The target is the bacterial putative septation protein SpoVG.

Target sequence: MEVTEVRVFTVEEEKLKAYVTIIFDDCFVIRDLKVINGKTGLFVAMPSRKRKDGRFKDLAHPLDNETRKRIEDKVIEEYNKEILRKEVHNVKTDR

Starting nanobody, numbered sequentially along the chain: EVQLVESGGGLVQPGGSLRLSCAASGFTFGGTLTIGWVRRAPGKGEELVAYIFISSGSTWYADSVKGRFTISADISKNTAYLQMNSLRVEDTAVYYCARVPSISPPDVGKNYWGQGTLVTVSS

Folding the sequences together gives this model.
């Protein structure tokens, strides 16, 4: 199962940096992942639902650490690309 | 203080090669950082040329340079490189090194760009 597309929508907030959609094998989509600015750097939060006791439960998640890292790396790489692309556009308008 | 200092630009004939360097200080290459090269040509806007995602070593190239340019990083020297081969007149530009993401959001900006290095490809 391979990530074939990542869609990143950046936001201007201190902790929440982006909303993310992932497509696997061009045929399966997961929405509402997030890029979060944590204490030790950026991480990817899986889509989740708040339970009655206040805890969050993932609706979709990797089953092993290797898969989690692979997904997280793909998402953060695309987030970084989007930030670079926005920097290019912002500099262009500053004549 | 985060600084990026580009070097290695110059005048070269078409078909020639140059290697640009981007020396970083104030932070260490690692983790989920991306180092990128952007170029600005006279009369044209900025173009993202290449990046390297440090965590995985994954690279990306614009179609205009794919097959001719190679980005790399030497973590022990805290330096990124852009090897430019088979240079063409249209590659003439000021080349800037950039780092993302910001360690200090929301201040995504000027501390992530060097002052640039000029590459001129001319007969």
């Amino acid at each position: 199962m391979e990530v074939t597309e990542v869609r990143v929508f950046t936001v201007e907030e201190e902790k929440l940096k982006a909303y993310v959609t992932i497509i696997f094998d061009d045929c399966f989509v997961i929405r509402d992942l997030k890029v979060i600015n944590g204490k030790t750097g950026l991480f990817v939060a899986m889509p989740s639902r708040k339970r009655k006791d206040g805890r969050f439960k993932d609706l979709a998640h990797p089953l092993d650490n290797e898969t989690r890292k692979r997904i997280e790396d793909k998402v953060i790489e695309e987030y970084n690309k989007e930030i670079l692309r926005k920097e290019v556009h912002n500099v262009k308008t500053d004549r | 203080e985060v600084q990026l200092v580009e070097s290695g630009g110059g005048l070269v004939q078409p078909g020639g090669s140059l290697r640009l360097s981007c020396a970083a200080s104030g932070f260490t290459f690692g983790g989920t950082l991306t180092i990128g090269w952007v170029r600005r040509a006279p009369g044209k806007g900025e173009e993202l040329v290449a990046y390297i995602f440090i965590s995985s070593g994954s690279t990306w190239y614009a179609d205009s340079v794919k097959g001719r340019f190679t980005i790399s990083a030497d973590i022990s020297k805290n330096t990124a490189y852009l090897q430019m081969n088979s240079l063409r007149v249209e590659d003439t530009a000021v080349y800037y090194c950039a780092r993302v993401p910001s360690i200090s959001p929301p201040d995504v900006g000027k501390n992530y760009w060097g002052q640039g290095t000029l590459v001129t490809v001319s007969s």

All structures and outcomes here are computed predictions, not laboratory measurements.

## Candidate 1

Problem: The binder's Tyr51, in CDR2, hydrogen-bonds to target Glu77 and rests against Glu77, Lys81 and Leu84. What does Y51E do?

Solution: It is predicted to bind worse, so the starting design remains the incumbent. Glu51 touches only Lys81, and binder Val100 loses target Ile83. Glutamate probably covers too little of the helix and may repel Glu77.

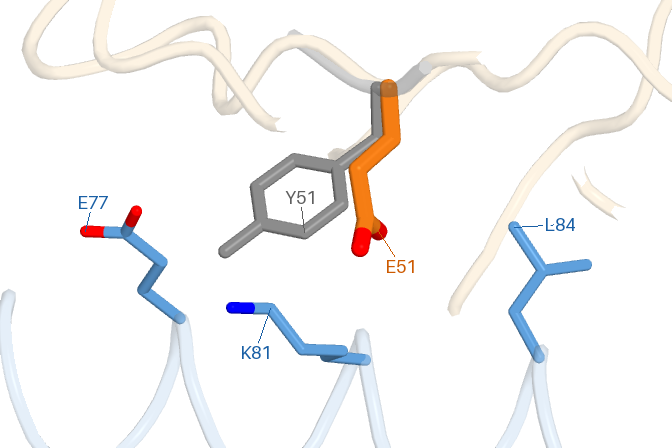
Y51E, with the old side chain gray, the new one orange, and target Glu77, Lys81 and Leu84 blue. Each close-up shows one of several predicted models, with close polar atoms joined by dashes; the discussion ignores those that don't recur across predictions.

## Candidate 2

Problem: In CDR1, Thr32 touches target Ile76 and makes a backbone hydrogen bond to Asn80. In CDR2, Tyr51 bonds to target Glu77, while Ser56 grazes Asp73 and Glu77. How do T32H, Y51I and S56M fare together?

Solution: The predicted effect is negative. No reliable binding arrangement emerges. Losing the tyrosine may contribute, but the three changes cannot be separated.

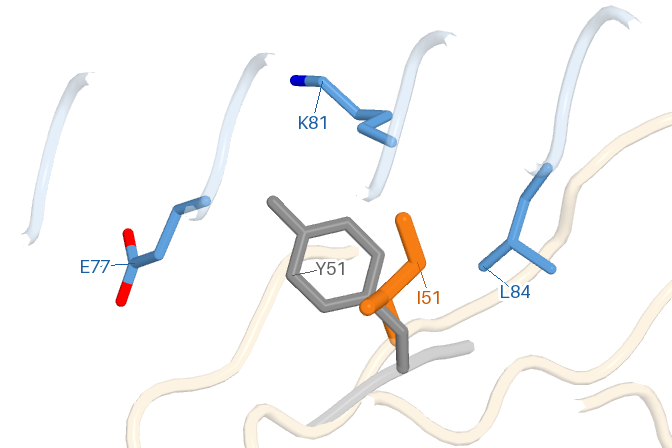
Y51I beside target Glu77, Lys81 and Leu84.

## Candidate 3

Problem: Phe53 in CDR2 lies against target Asp73, Ile76 and Glu77. Binder Thr32 shares Ile76, and its neighbour Leu33 brushes target Asn80. What follows from the conservative changes T32S, L33I and F53Y?

Solution: The set is predicted to impair binding. The modelled complex is too uncertain to show why.

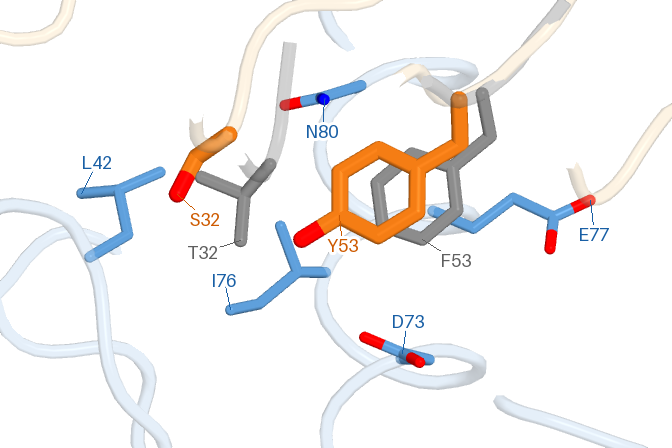
F53Y and T32S near target Asp73, Ile76, Glu77 and Asn80.

## Candidate 4

Problem: Y51N puts a small neutral amide where the binder's ring meets target Glu77, Lys81 and Leu84. What is expected?

Solution: This is expected to be a much weaker binder. It cannot be placed confidently on the target. Asparagine can form hydrogen bonds, but probably lacks the tyrosine's reach and broad surface.

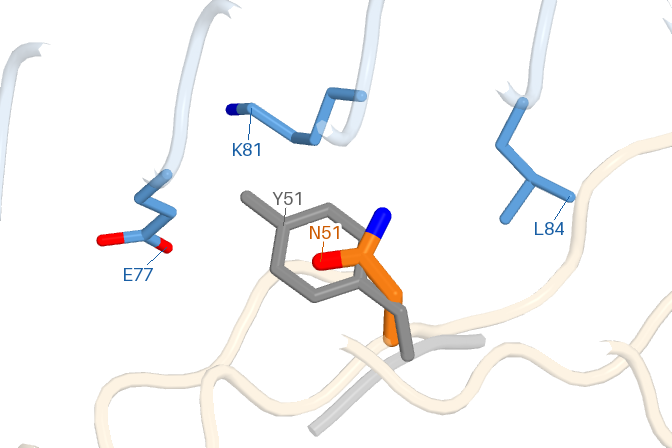
Y51N facing target Glu77, Lys81 and Leu84.

## Candidate 5

Problem: Pro101 in CDR3 sits against target Leu42. How does P101G compare with the incumbent?

Solution: It is predicted to bind better and becomes the incumbent. Gly101 has no lasting target contact, so contacts do not explain the gain. Replacing rigid proline with flexible glycine may let the loop settle more favorably.

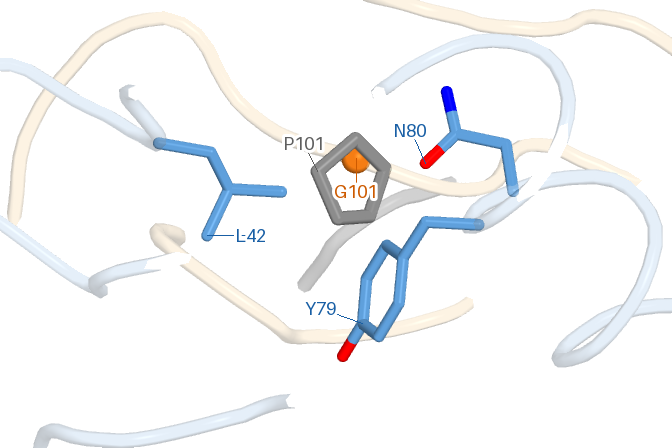
P101G with target Leu42, Tyr79 and Asn80.

## Candidate 6

Problem: Binder Tyr51 still spans target Glu77, Lys81 and Leu84. What happens with Y51D?

Solution: The predicted effect is strongly negative. Asp51 keeps only Lys81, and binder Trp113 loses target Val91. Like glutamate, aspartate removes the ring and brings negative charge near Glu77, both plausible costs.

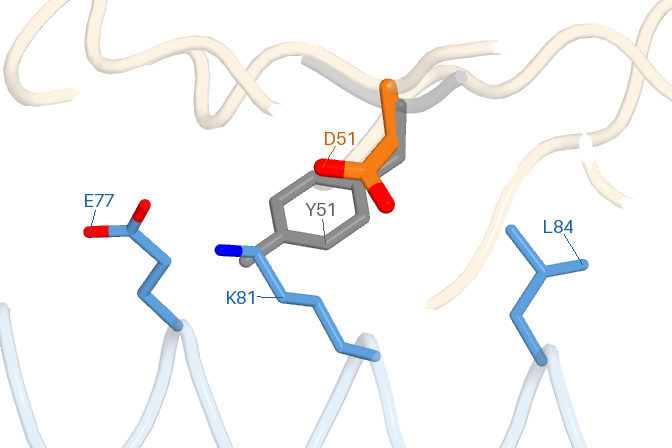
Y51D alongside target Glu77, Lys81 and Leu84.

## Candidate 7

Problem: Binder Thr32 and Phe53 both touch target Ile76, while Val100 in CDR3 meets target Asn80, Ile83 and Leu84. What do T32N, F53R and V100Y do?

Solution: Together they are predicted to impair binding severely. With no dependable structure, the cause is uncertain. Arginine may replace the flat ring poorly, or tyrosine may overfill the valine's space.

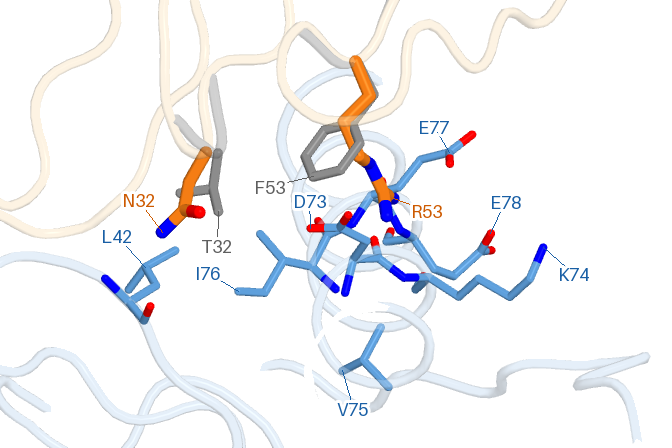
T32N and F53R, laid onto the earlier design's pose, near target Asp73, Ile76 and Glu77.

## Candidate 8

Problem: Thr34 in CDR1 nestles against target Asn80 and hydrogen-bonds to it. How does T34Y fare?

Solution: It is predicted to bind far worse. Its placement is unresolved. Tyrosine keeps a hydroxyl, but on a ring that is probably too large to fit so close to the helix.

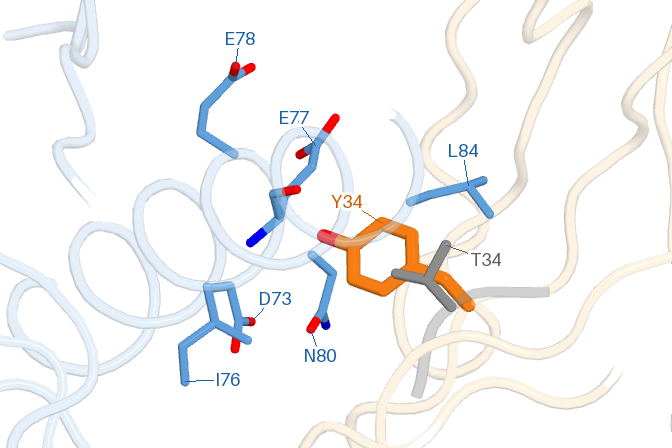
T34Y among target Ile76, Glu77, Asn80 and Leu84.

## Candidate 9

Problem: Asn111 in CDR3 touches target Glu87 and hydrogen-bonds to it. What is the effect of N111V?

Solution: The change is predicted to improve binding and is carried forward. Val111 touches Glu87 without the hydrogen bond, and binder Tyr51 loses target Leu84. These losses do not explain the gain, but a nonpolar side chain may suit the nearby target Ile83 and Leu84.

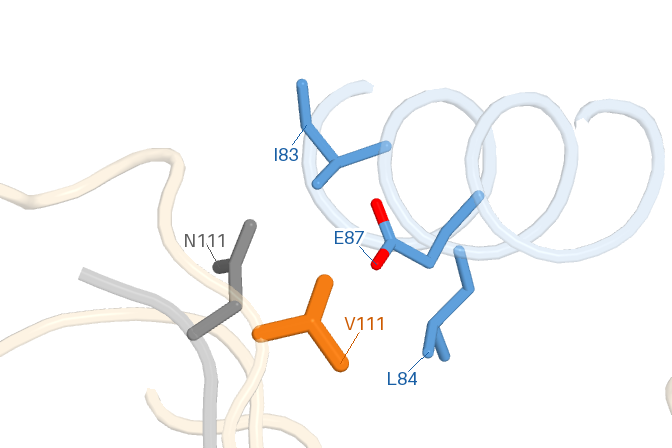
N111V near target Ile83, Leu84 and Glu87.

## Candidate 10

Problem: Binder Ser56 only skims target Asp73 and Glu77. What comes of adding a methyl group through S56T?

Solution: Predicted binding is about unchanged, and the incumbent stays. Thr56 now rests on Asp73, a contact that seems to add little.

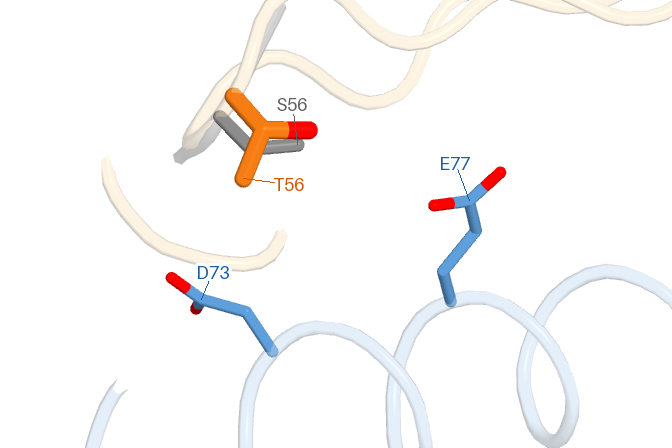
S56T beside target Asp73 and Glu77.

## Candidate 11

Problem: In CDR3, Pro105 touches target Lys39, Val108 meets target Lys17, Asn37 and Leu42, and Gly109 grazes target Tyr79 and Ile83. What do P105G, V108P and G109N do?

Solution: The predicted effect is roughly neutral, and none is kept. Gly105 gives up Lys39 and Pro108 loses Lys17, while Asn109 hydrogen-bonds to Tyr79 and lies against Ile83. Gains and losses may cancel.

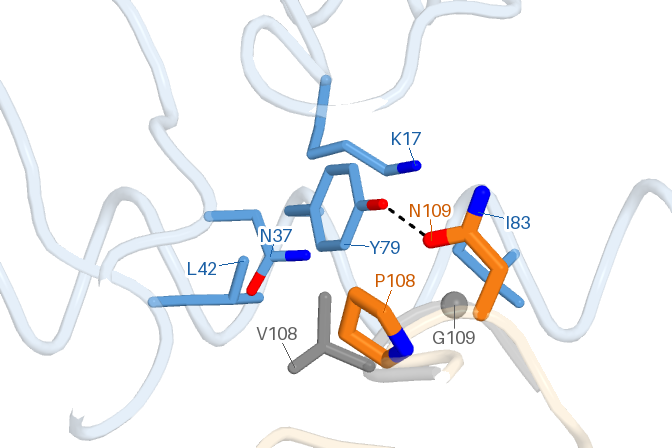
V108P and G109N with target Lys17, Asn37, Leu42, Tyr79 and Ile83.

## Candidate 12

Problem: Ser55 in CDR2 hydrogen-bonds to target Lys69 and Asp73. In CDR3, Pro106 has no stable target contact and Val111 touches target Glu87. How do S55Y, P106G and V111T fare?

Solution: A much weaker binder is expected. Tyr55 touches both of the serine's partners without hydrogen bonds, Gly106 stays free, and Thr111 keeps Glu87. Binder Pro105 gains a backbone hydrogen bond to target Asn37. Bulk at 55, a looser loop or polarity at 111 could each be responsible.

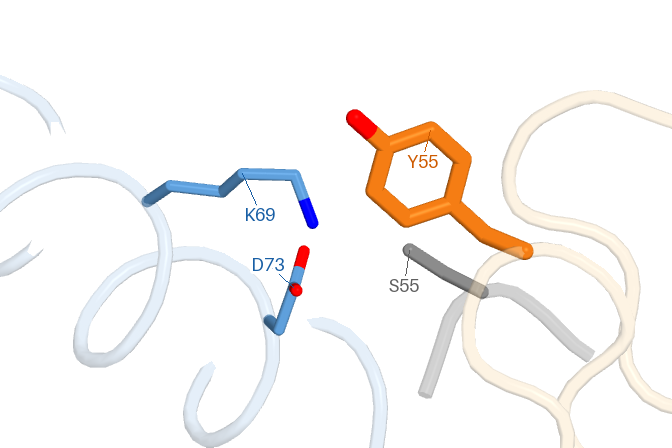
S55Y next to target Lys69 and Asp73.

## Candidate 13

Problem: Binder Phe53 covers target Asp73, Ile76 and Glu77, Ser55 bonds to target Lys69 and Asp73, and Gly109 brushes target Tyr79 and Ile83. What about F53Y, S55L and G109S?

Solution: This candidate is predicted to bind far worse. Tyr53 keeps the ring's contacts, Ser109 only skims the target, and Leu55 touches Asp73 with no hydrogen bonds. A large residue at 55 is again a suspect, though it is never tested alone.

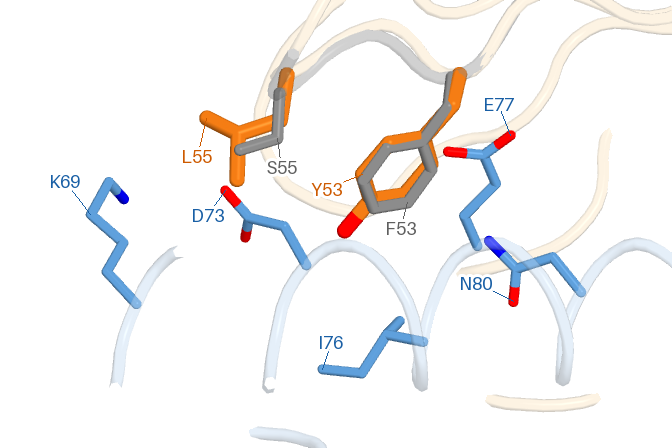
F53Y and S55L near target Lys69, Asp73, Ile76 and Glu77.

## Candidate 14

Problem: Binder Thr32 contacts target Ile76 and Asn80, Ser56 grazes target Asp73 and Glu77, and Tyr112 in CDR3 has no persistent target partner. What follows from T32R, S56T and Y112H?

Solution: The predicted effect is positive, and all three enter the incumbent. Arg32 keeps the old contacts, reaches target Glu72, and forms salt bridges with Glu72 and Asp73. Thr56 rests on Asp73, His112 stays unengaged, and binder Ser55 loses both hydrogen bonds. Charge pairing is the likeliest benefit, since S56T alone is neutral, but no candidate isolates T32R.

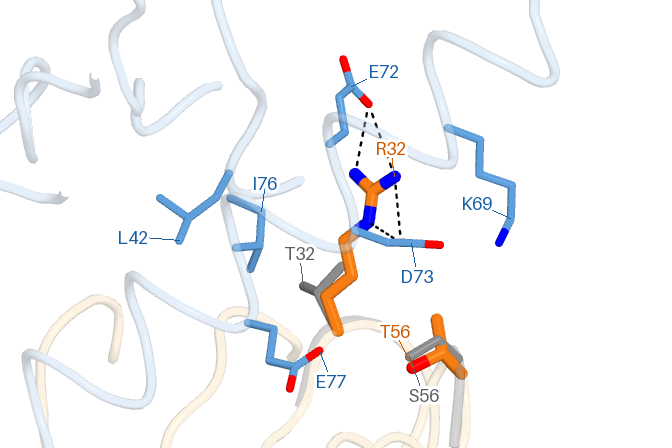
T32R and S56T with target Glu72, Asp73, Ile76 and Glu77.

## Candidate 15

Problem: The ring of binder Phe53 lies across target Asp73, Ile76 and Glu77. What does F53L, a smaller hydrophobic replacement, do?

Solution: It is predicted to impair binding greatly. Leu53 retains only Glu77, and binder Tyr51 loses its hydrogen bond to that residue, although Arg32 gains one to the backbone of target Leu42. The ring's breadth apparently matters beyond its hydrophobicity.

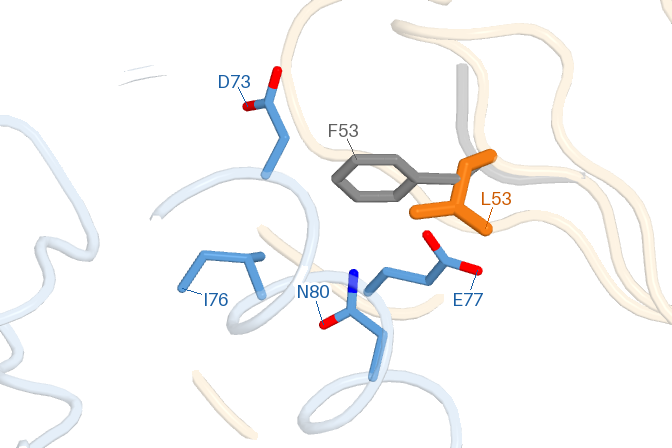
F53L against target Asp73, Ile76, Glu77 and Asn80.

## Candidate 16

Problem: Binder Tyr51 now meets target Glu77 and Lys81, Val100 meets target Asn80, Ile83 and Leu84, and Val111 meets target Leu84 and Glu87. How do Y51W, V100L and V111I fare?

Solution: The predicted effect is strongly negative. No trustworthy complex is obtained. All three side chains grow, so crowding along the helix is plausible.

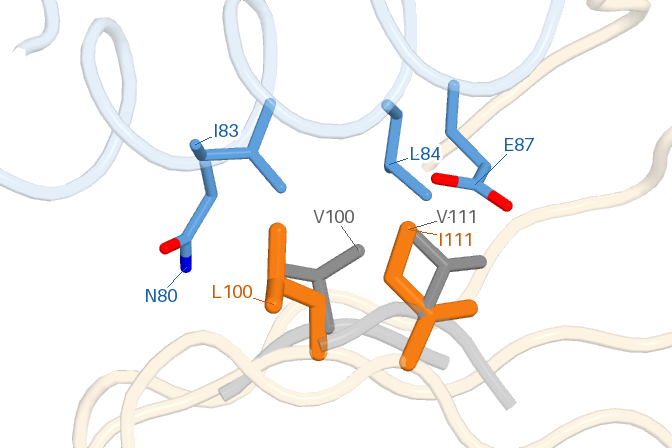
V100L and V111I near target Asn80, Ile83, Leu84 and Glu87.

## Candidate 17

Problem: Ser58 in CDR2 hydrogen-bonds to target Glu77. What is expected from S58E?

Solution: It is predicted to bind worse and is not kept. Glu58 touches Glu77 without the hydrogen bond, and the like charges probably repel. In the binder's framework, Glu46 no longer rests against target His89, and Tyr96 and Trp113 lose target Val91.

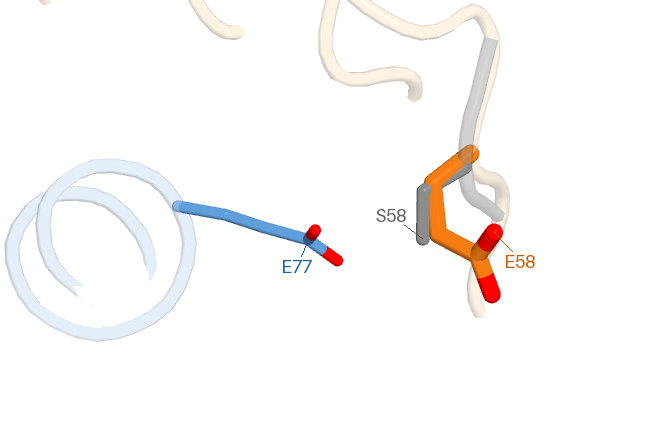
S58E beside target Glu77.

## What the predictions favor

The best design is candidate 14, which carries T32R, S56T, P101G, N111V and Y112H. It is predicted to bind far better than the start, with a confidently modelled interface.

Final sequence: EVQLVESGGGLVQPGGSLRLSCAASGFTFGGRLTIGWVRRAPGKGEELVAYIFISTGSTWYADSVKGRFTISADISKNTAYLQMNSLRVEDTAVYYCARVGSISPPDVGKVHWGQGTLVTVSS

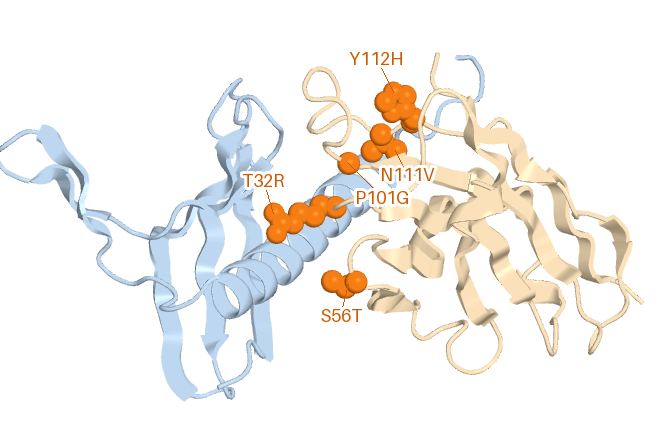
The final complex, with the target pale blue, the binder pale orange, and side chains that differ from the start as orange spheres.

The predictions favor a binder fitted closely to the target's helical surface from Glu72 to Val88. Binder positions 51 and 53 suit the aromatic rings of tyrosine and phenylalanine. The small hydroxyl residues Thr34 and Ser58 supply hydrogen bonds to target Asn80 and Glu77, respectively. In CDR3, compact valines at 100 and 111 meet target Leu84, and glycine is preferred to proline at 101. Arginine at binder position 32 probably helps by pairing with target Glu72 and Asp73.

On the binder, the predictions argue against acidic residues at 51 and 58, smaller replacements for either ring, and bulk at 34. Less certainly, since the evidence comes from combined changes, they also disfavor larger side chains at 55 and 100.